The target is a DUF2267 domain-containing protein from Aurantimonadaceae (possibly one domain of it), and the binder is a 124-residue nanobody. Every gain, loss or neutral effect below is a computational estimate, as are the structures; nothing here is measured. Numbering simply runs along each chain, so it won't match the usual antibody schemes.

Target: MSQLTDRVAAAADISPDTANQAIGHILAFMREEGDNQAVGEMISKTPGAQDSIAAAGDPSFNGGGIMALGGKLMGLGLDMGQMRTIAVEMVAEAKAAVGEETVDRAISSVPGLAQFV
Starting binder: QVQLQESGGGLVQAGESLRLSCAASGGTLGLSDVGWFRQAPGKEREFVASIELRRGITYAMDFVKGRFTISRDNSKNTLYLQMNSLKPEDTAVYYCAALEFRIGGSDITLEFYWGQGTQVTVSS

A model of the two together, with the target as the first chain:
């Protein structure tokens, strides 16, 4: 289990396995929707990120946007507060791993997220 | 604060159609996506379909694909769900939802806004 997985599990009060799958779904979503360079750099440099994507089954969202991601996370048993906590911890860990500029570029490249950055 | 109001639910027979409406008021600034969820008795709320507002891209889950169509009317600030070939398993309360998601520095806003729901009952 990565430090990110343990951090998320503790903060959201969920099992490490659920945290790992949630992280994997979120990262796979960003990889599918965002810029390959910025998101790829974030994934490659954040310890455990690729393992989490694999644990989630390398999912596809077929252009369904953040609502499709939210539906998959609800399928893991997560509520809105848990999803928010996961997002907060993931952003913090990614910034520590690759720096704020790379994370901001990755987030800005994801449709739906960019209109708020 | 965003307010969402669903309408158009009712009782229909299997194979029939319904069109649900969701009127939005009270501001829509900062929304990324709007969509529909449903909740059958004794089950958890599940995602049905959505529109990503910036690009207008639509998505529907496989269990309704080909039968349900999501659309919007920007002039009326209204979201629609056209439900065709209804089945008894489509019986549920249908909720309109809007997502506000912002990341600014260390601040993260992640909020779902829900309507009160509209009942759809499909009899065999």
């Amino acid at each position: 289990m990565s430090q990110l997985t343990d951090r998320v599990a503790a903060a959201a009060d969920i099992s490490p396995d659920t945290a790992n799958q949630a992280i994997g779904h979120i990262l796979a979503f960003m990889r599918e929707e965002g810029d390959n360079q910025a998101v790829g750099e974030m994934i490659s440099k954040t310890p455990g990120a690729q393992d989490s994507i694999a644990a989630a089954g390398d999912p596809s969202f077929n252009g369904g946007g953040i609502m499709a991601l939210g539906g998959k996370l609800m399928g893991l048993g997560l509520d809105m507060g848990q999803m928010r906590t996961i997002a907060v911890e993931m952003v913090a860990e990614a910034k520590a791993a690759v720096g704020e500029e790379t994370v901001d570029r990755a987030i800005s490249s994801v449709p739906g997220l960019a209109q708020f950055v | 604060q965003v307010q969402l109001q669903e309408s158009g639910g009712g009782l229909v027979q299997a194979g029939e159609s319904l069109r649900l409406s969701c009127a939005a008021s009270g501001g829509t600034l900062g929304l990324s996506d709007v969509g529909w969820f449903r909740q059958a008795p004794g089950k958890e709320r599940e995602f049905v379909a959505s529109i990503e507002l910036r690009r207008g891209i639509t998505y529907a889950m496989d269990f309704v694909k080909g039968r349900f169509t999501i659309s919007r009317d920007n002039s009326k600030n209204t979201l629609y769900l056209q439900m065709n070939s209804l089945k008894p398993e489509d019986t549920a309360v249908y909720y309109c939802a809007a997502l506000e998601f912002r990341i600014g520095g260390s601040d993260i806003t992640l909020e779902f806004y829900w309507g009160q729901g509209t009942q759809v009952t499909v009899s065999s």

In the starting model, the nanobody sits on a largely nonpolar patch of the target. CDR3 does much of the work: L99 and F101 touch I66, I108 meets A87 and V88, L110 lies against M83 and R84, and F112 covers M67 and M80. E111 adds a salt bridge to the target's R84. From CDR1, D33 rests against M67 and S32 meets G112 and F116. From CDR2, S50 and Y59 reach the glycine-rich loop around G64, while R55 pairs with E33. Framework residues F37, F47 and W114 fill in around M67, A68 and M74. This design is the first reference.

The first mutant carries S50D, in CDR2. Its predicted effect is neutral, so the reference stays. S50 hydrogen-bonds to the backbone of the target's G64 and touches M67; D50 keeps only the M67 contact, though binder L110 also reaches M80. The lost hydrogen bond and that small gain may roughly cancel.

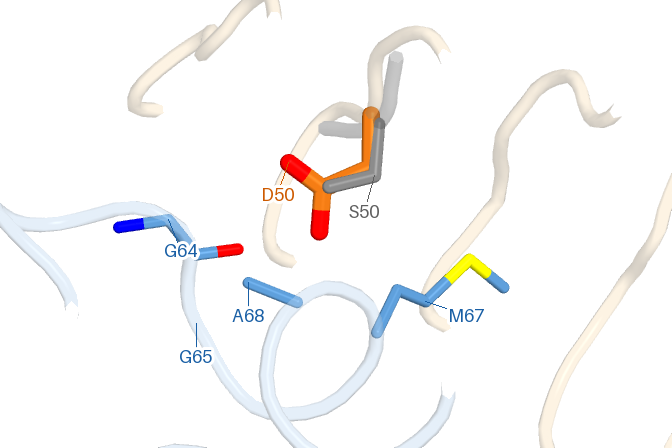
S50D in close-up, with the old side chain gray, the new one orange, and target residues G64, G65, M67 and A68 blue. Only one of the repeated predictions is pictured each time, with dashes for its possible hydrogen bonds; some don't hold up in repeat predictions, and the text doesn't count them.

The next mutant combines S32K in CDR1 with E111D and F112R in CDR3. It is predicted to weaken binding, and the reference is unchanged. Originally S32 touches G112 and F116, E111 pairs with R84, and F112 lies on M67 and M80. The model places none of the three new side chains reliably. A likely contributor is F112R, which puts a positive charge where a nonpolar ring met two methionines, but the three effects can't be separated.

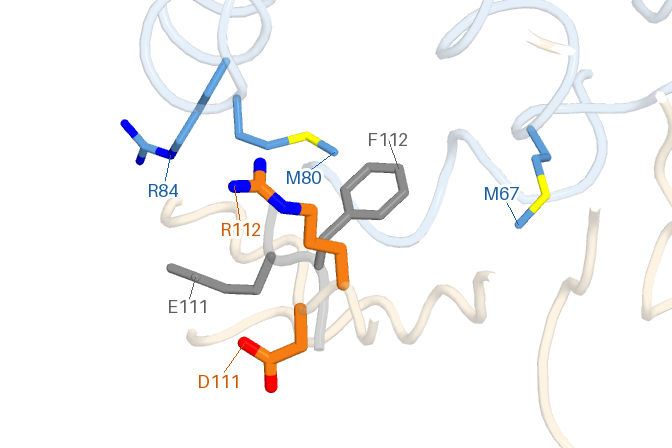
F112R and E111D near target residues M67, M80 and R84.

Now L31F and G35D in CDR1, with G105A in CDR3. This mutant is expected to reduce affinity strongly, so it is dropped. The original residues make only slight contact, with the target's F116, M67 and K95 respectively, and the new ones have no dependable placement. Perhaps the charge of D35 is unwelcome near M67, though the blame can't be assigned.

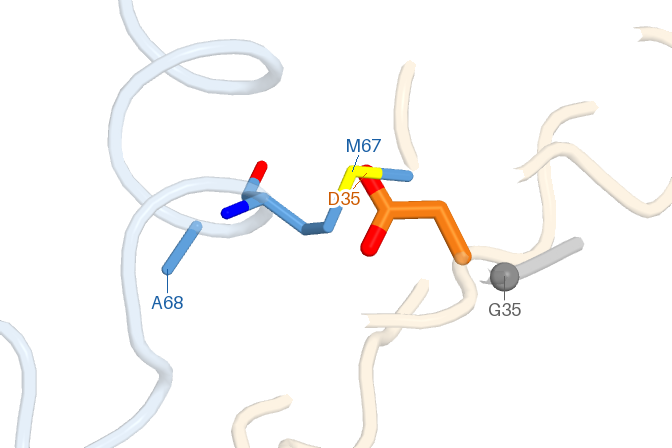
G35D beside target residues M67 and A68.

G30S in CDR1, R55D in CDR2 and E111L in CDR3 come together in the following mutant. The predicted effect is negative, and the reference holds. R55 and E111 each supply a salt bridge, to the target's E33 and R84, while G30 only grazes F116. R55D would place a negative charge near negative E33, and E111L removes the charge that pairs with R84. Those losses plausibly matter, but the new side chains are not reliably modelled.

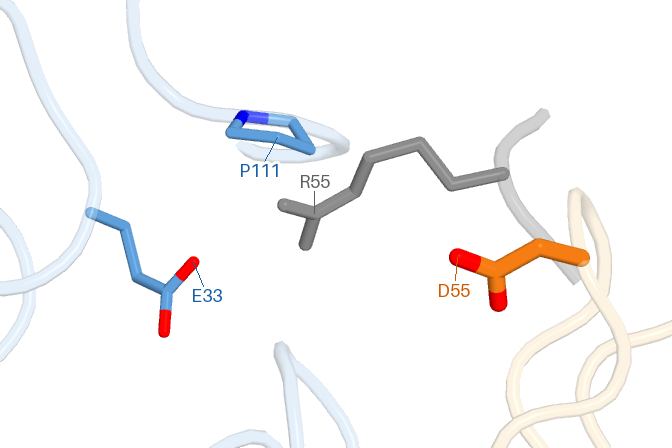
R55D near target residues E33 and P111.

A98G, in CDR3, is tested alone. The predicted effect is neutral, and the reference carries on. A98 makes slight contact with M67, G98 makes none that lasts, and the neighbouring R102 lets go of the target's F116. With so little side chain at 98 to begin with, a small effect seems reasonable.

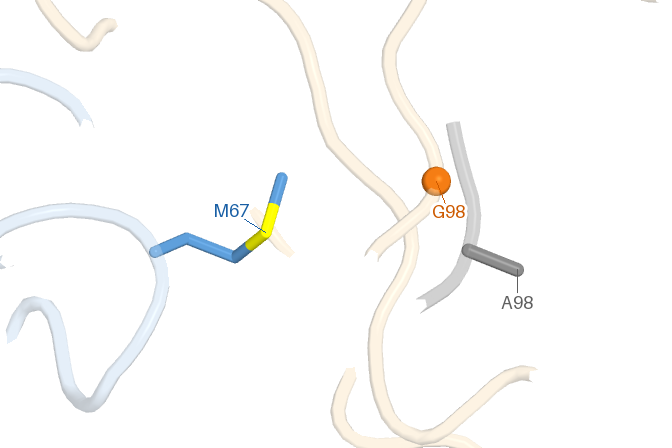
A98G beside target residue M67.

Another triple follows: Y59L in CDR2, with R102F and E111Y in CDR3. It is predicted to weaken binding, so the reference stays put. Y59 covers N62, G64 and A68, R102 touches F116, and E111 pairs with R84. None of the replacements is placed with confidence. Losing the charge at 111 may contribute, but the mutant doesn't isolate it.

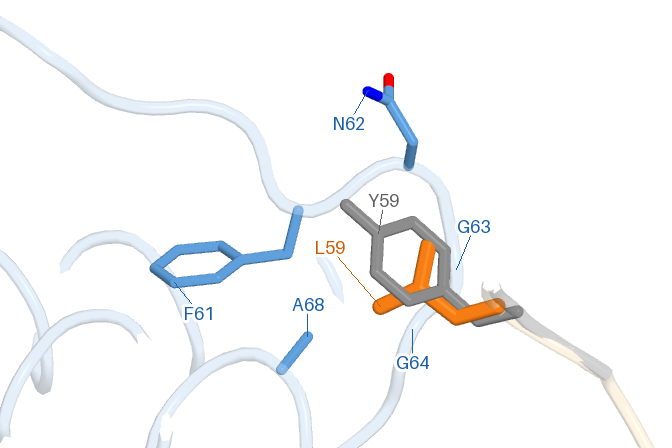
Y59L laid onto the earlier design's pose, near target residues F61, N62, G63, G64 and A68.

D33F, in CDR1, is a single substitution. It is predicted to strengthen binding greatly, and it becomes the new reference. D33 touches only M67, whereas F33 reaches I66, M67 and G112. Some contacts disappear elsewhere, including F37 with M74 and R55 with P111. The likely reason for the gain is that a large aromatic ring suits this nonpolar surface better than a charged side chain does.

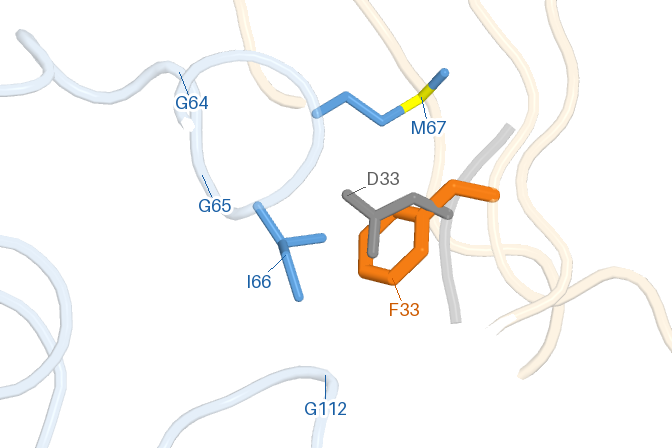
D33F near target residues G64, G65, I66, M67 and G112.

On that background come V34M in CDR1, with E111N and F112W in CDR3. The mutant is expected to enhance affinity, and all three substitutions carry forward. M34 grazes M67 much as V34 did. In this reference E111 only brushes M80, so N111 gives up little. W112 keeps F112's contacts with M67, G70, M74 and M80, and I103 gains I107. The larger aromatic surface of tryptophan may help, but the contacts at 112 are the same and the credit stays shared.

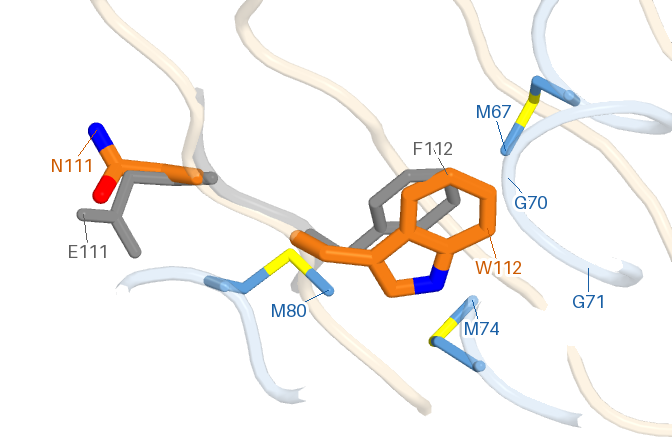
F112W and E111N near target residues M67, G70, G71, M74 and M80.

Y59H in CDR2 joins R102T and L110V in CDR3. The predicted effect is negative, and the reference remains. H59 actually gains a hydrogen bond to the backbone of G63, and T102 still touches F116. V110, though, keeps only R84, losing M80, M83 and the backbone hydrogen bond to R84. The shorter valine is a plausible weak point, if not a proven one.

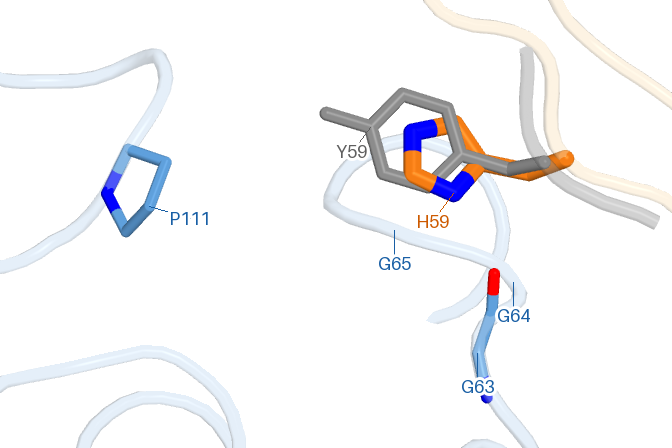
Y59H near target residues G63, G64, G65 and P111.

F33L in CDR1 is next, with S106K and I108F in CDR3. This mutant is predicted to weaken binding sharply, and it goes no further. The whole pose shifts: L33 swaps I66, M67 and G112 for F116, F108 keeps A87 and V88 but not R84, and residue 106 has no steady contact either way. Losing the ring at 33 may contribute, but I108F changes at the same time.

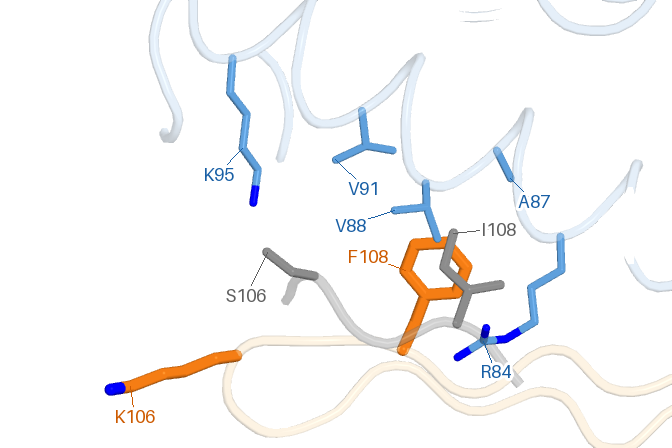
I108F and S106K near target residues R84, A87, V88, V91 and K95.

All three substitutions in the next mutant, A97F, L99I and W112F, lie in CDR3. Affinity is expected to fall greatly, so the reference survives. F97 gains M67 and I99 keeps it, but F112 retains only M74 and M80, without M67 and G70. F33 also loses G112. The smaller ring at 112 could explain part of the drop.

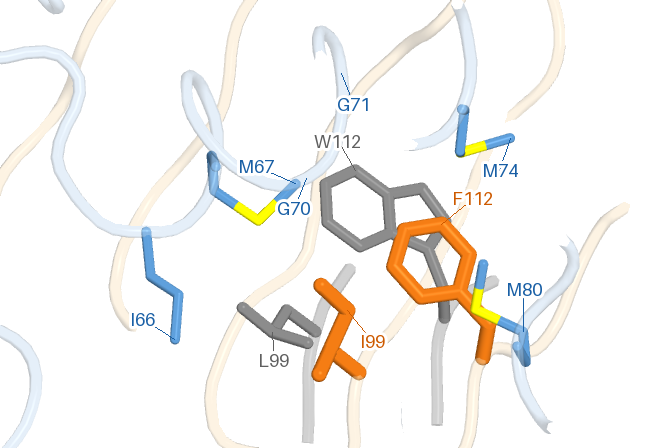
W112F and L99I near target residues I66, M67, G70, G71, M74 and M80.

G56S in CDR2 arrives with F101L and L110I in CDR3. The combination is predicted to strengthen binding, and it becomes the reference. S56 has no steady contact, as with G56. L101 preserves F101's contacts with I66 and L113. I110 keeps M83 and R84 but gives up M80 and the backbone hydrogen bond, while F37 regains M74. The contacts don't clearly explain the improvement.

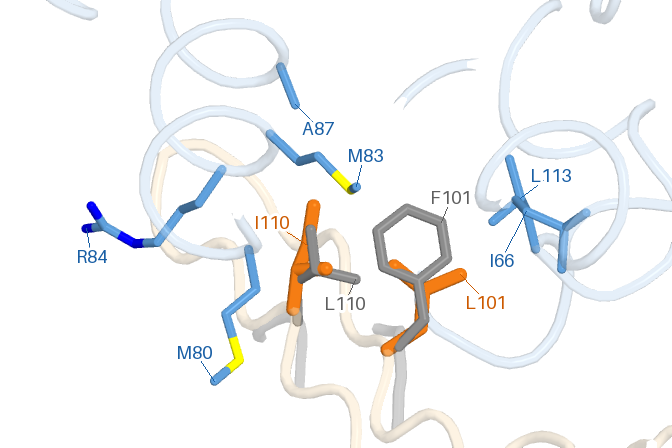
L110I and F101L near target residues I66, M80, M83, R84, A87 and L113.

F33L returns, now with G104T and I108L in CDR3. Binding is predicted to be much weaker, and the reference is kept. L33 holds I66 and M67 but trades G112 for F116; L108 loses V88; T104 has no steady contact. I103 even gains a backbone hydrogen bond with F116. Leucine's lack of an aromatic ring at 33 is again a possible factor, not an isolated one.

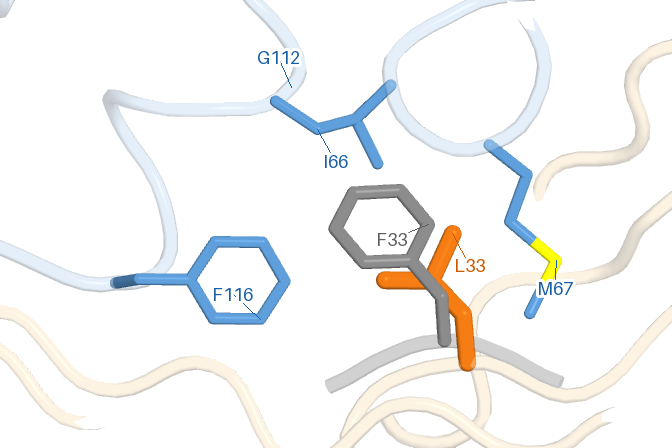
F33L near target residues I66, M67, G112 and F116.

S50K in CDR2 comes with G104P and S106V in CDR3. The predicted effect is strongly negative, leaving the reference as it is. K50 keeps M67 and hydrogen-bonds to the backbone of G64, so its own contacts look fine. Elsewhere, L99 loses M67 and L101 loses I66. Proline's rigidity at 104 might disturb CDR3, but that remains a guess.

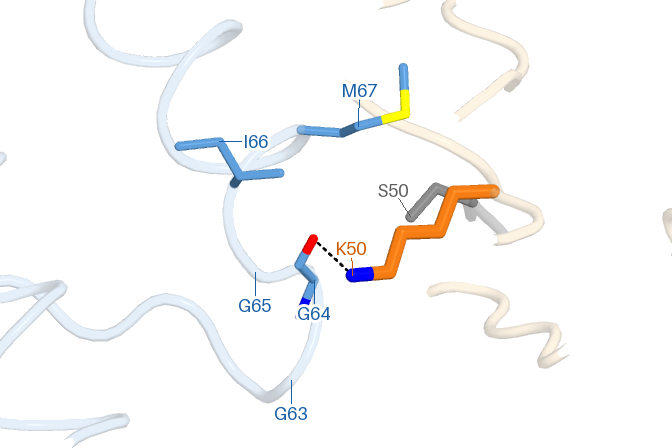
S50K near target residues G63, G64, G65, I66 and M67.

F33D in CDR1 is grouped with I110L and W112F in CDR3. This mutant is expected to reduce affinity greatly, and the reference stands. D33 gains a hydrogen bond to Q115 but loses I66 and G112. L110 recovers the backbone hydrogen bond to R84, and F112 loses G70. Putting a charge back on the nonpolar patch fits the drop, although W112F may share in it.

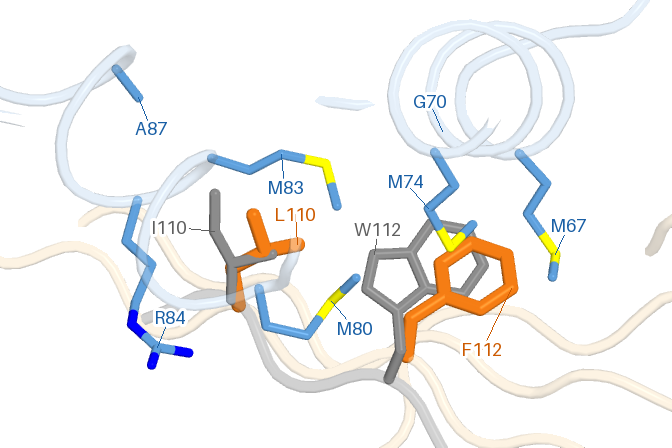
W112F and I110L near target residues M67, G70, M74, M80, M83, R84 and A87.

Y59N, in CDR2, stands alone. Its predicted effect is neutral, and the reference is retained. Y59 touches G64 and G65; N59 touches G63 and G64 and adds a hydrogen bond to the backbone of G63. That polar contact may make up for the smaller side chain.

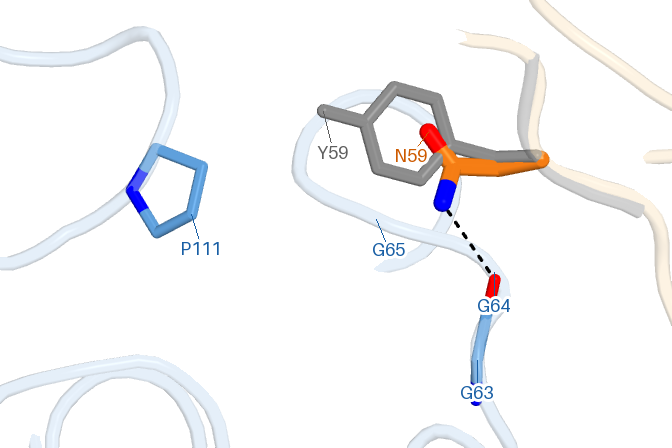
Y59N near target residues G63, G64, G65 and P111.

That was the last mutant, so the overall best is the reference carrying D33F, V34M, G56S, F101L, L110I, E111N and F112W. It is predicted to bind far more strongly than the starting design.

Final binder: QVQLQESGGGLVQAGESLRLSCAASGGTLGLSFMGWFRQAPGKEREFVASIELRRSITYAMDFVKGRFTISRDNSKNTLYLQMNSLKPEDTAVYYCAALELRIGGSDITINWYWGQGTQVTVSS

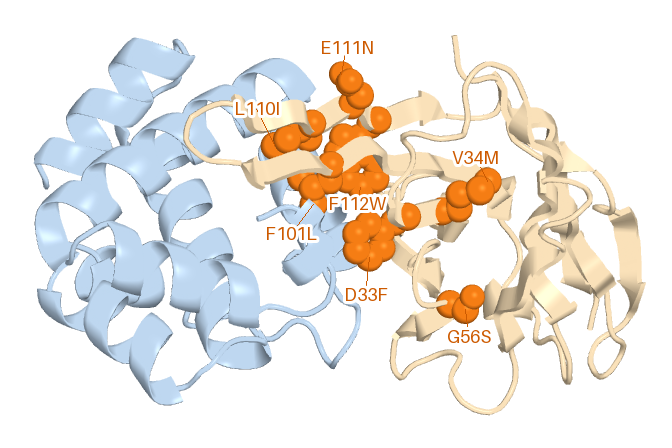
The whole final complex, with the target pale blue, the binder pale orange, and the side chains that differ from the start shown as orange spheres.

So what does this target want? The predictions favor a broad nonpolar surface against I66, M67, M74 and M80. Position 33 has the clearest evidence: phenylalanine beats aspartate on its own, and later mutants with leucine or aspartate there all fare worse, though always alongside other changes. At 112, a large aromatic looks best, tryptophan above all; arginine and a return to phenylalanine appear only in losing combinations.

Around R84, A87 and V88, keep I108 and a branched aliphatic at 110. Isoleucine sits in the best design, while valine and a return to leucine occur in weaker mutants, so that preference is tentative. L99 and L101 should stay nonpolar against M67, I66 and L113. Near the glycine loop, 50 and 59 look more forgiving: S50D and Y59N are each neutral alone.

Avoid putting charge into the methionine-rich patch, and be wary of stacking changes in CDR3. Don't count on the salt bridge from E111 to R84 either: the best design has asparagine there, though no mutant tests that substitution by itself.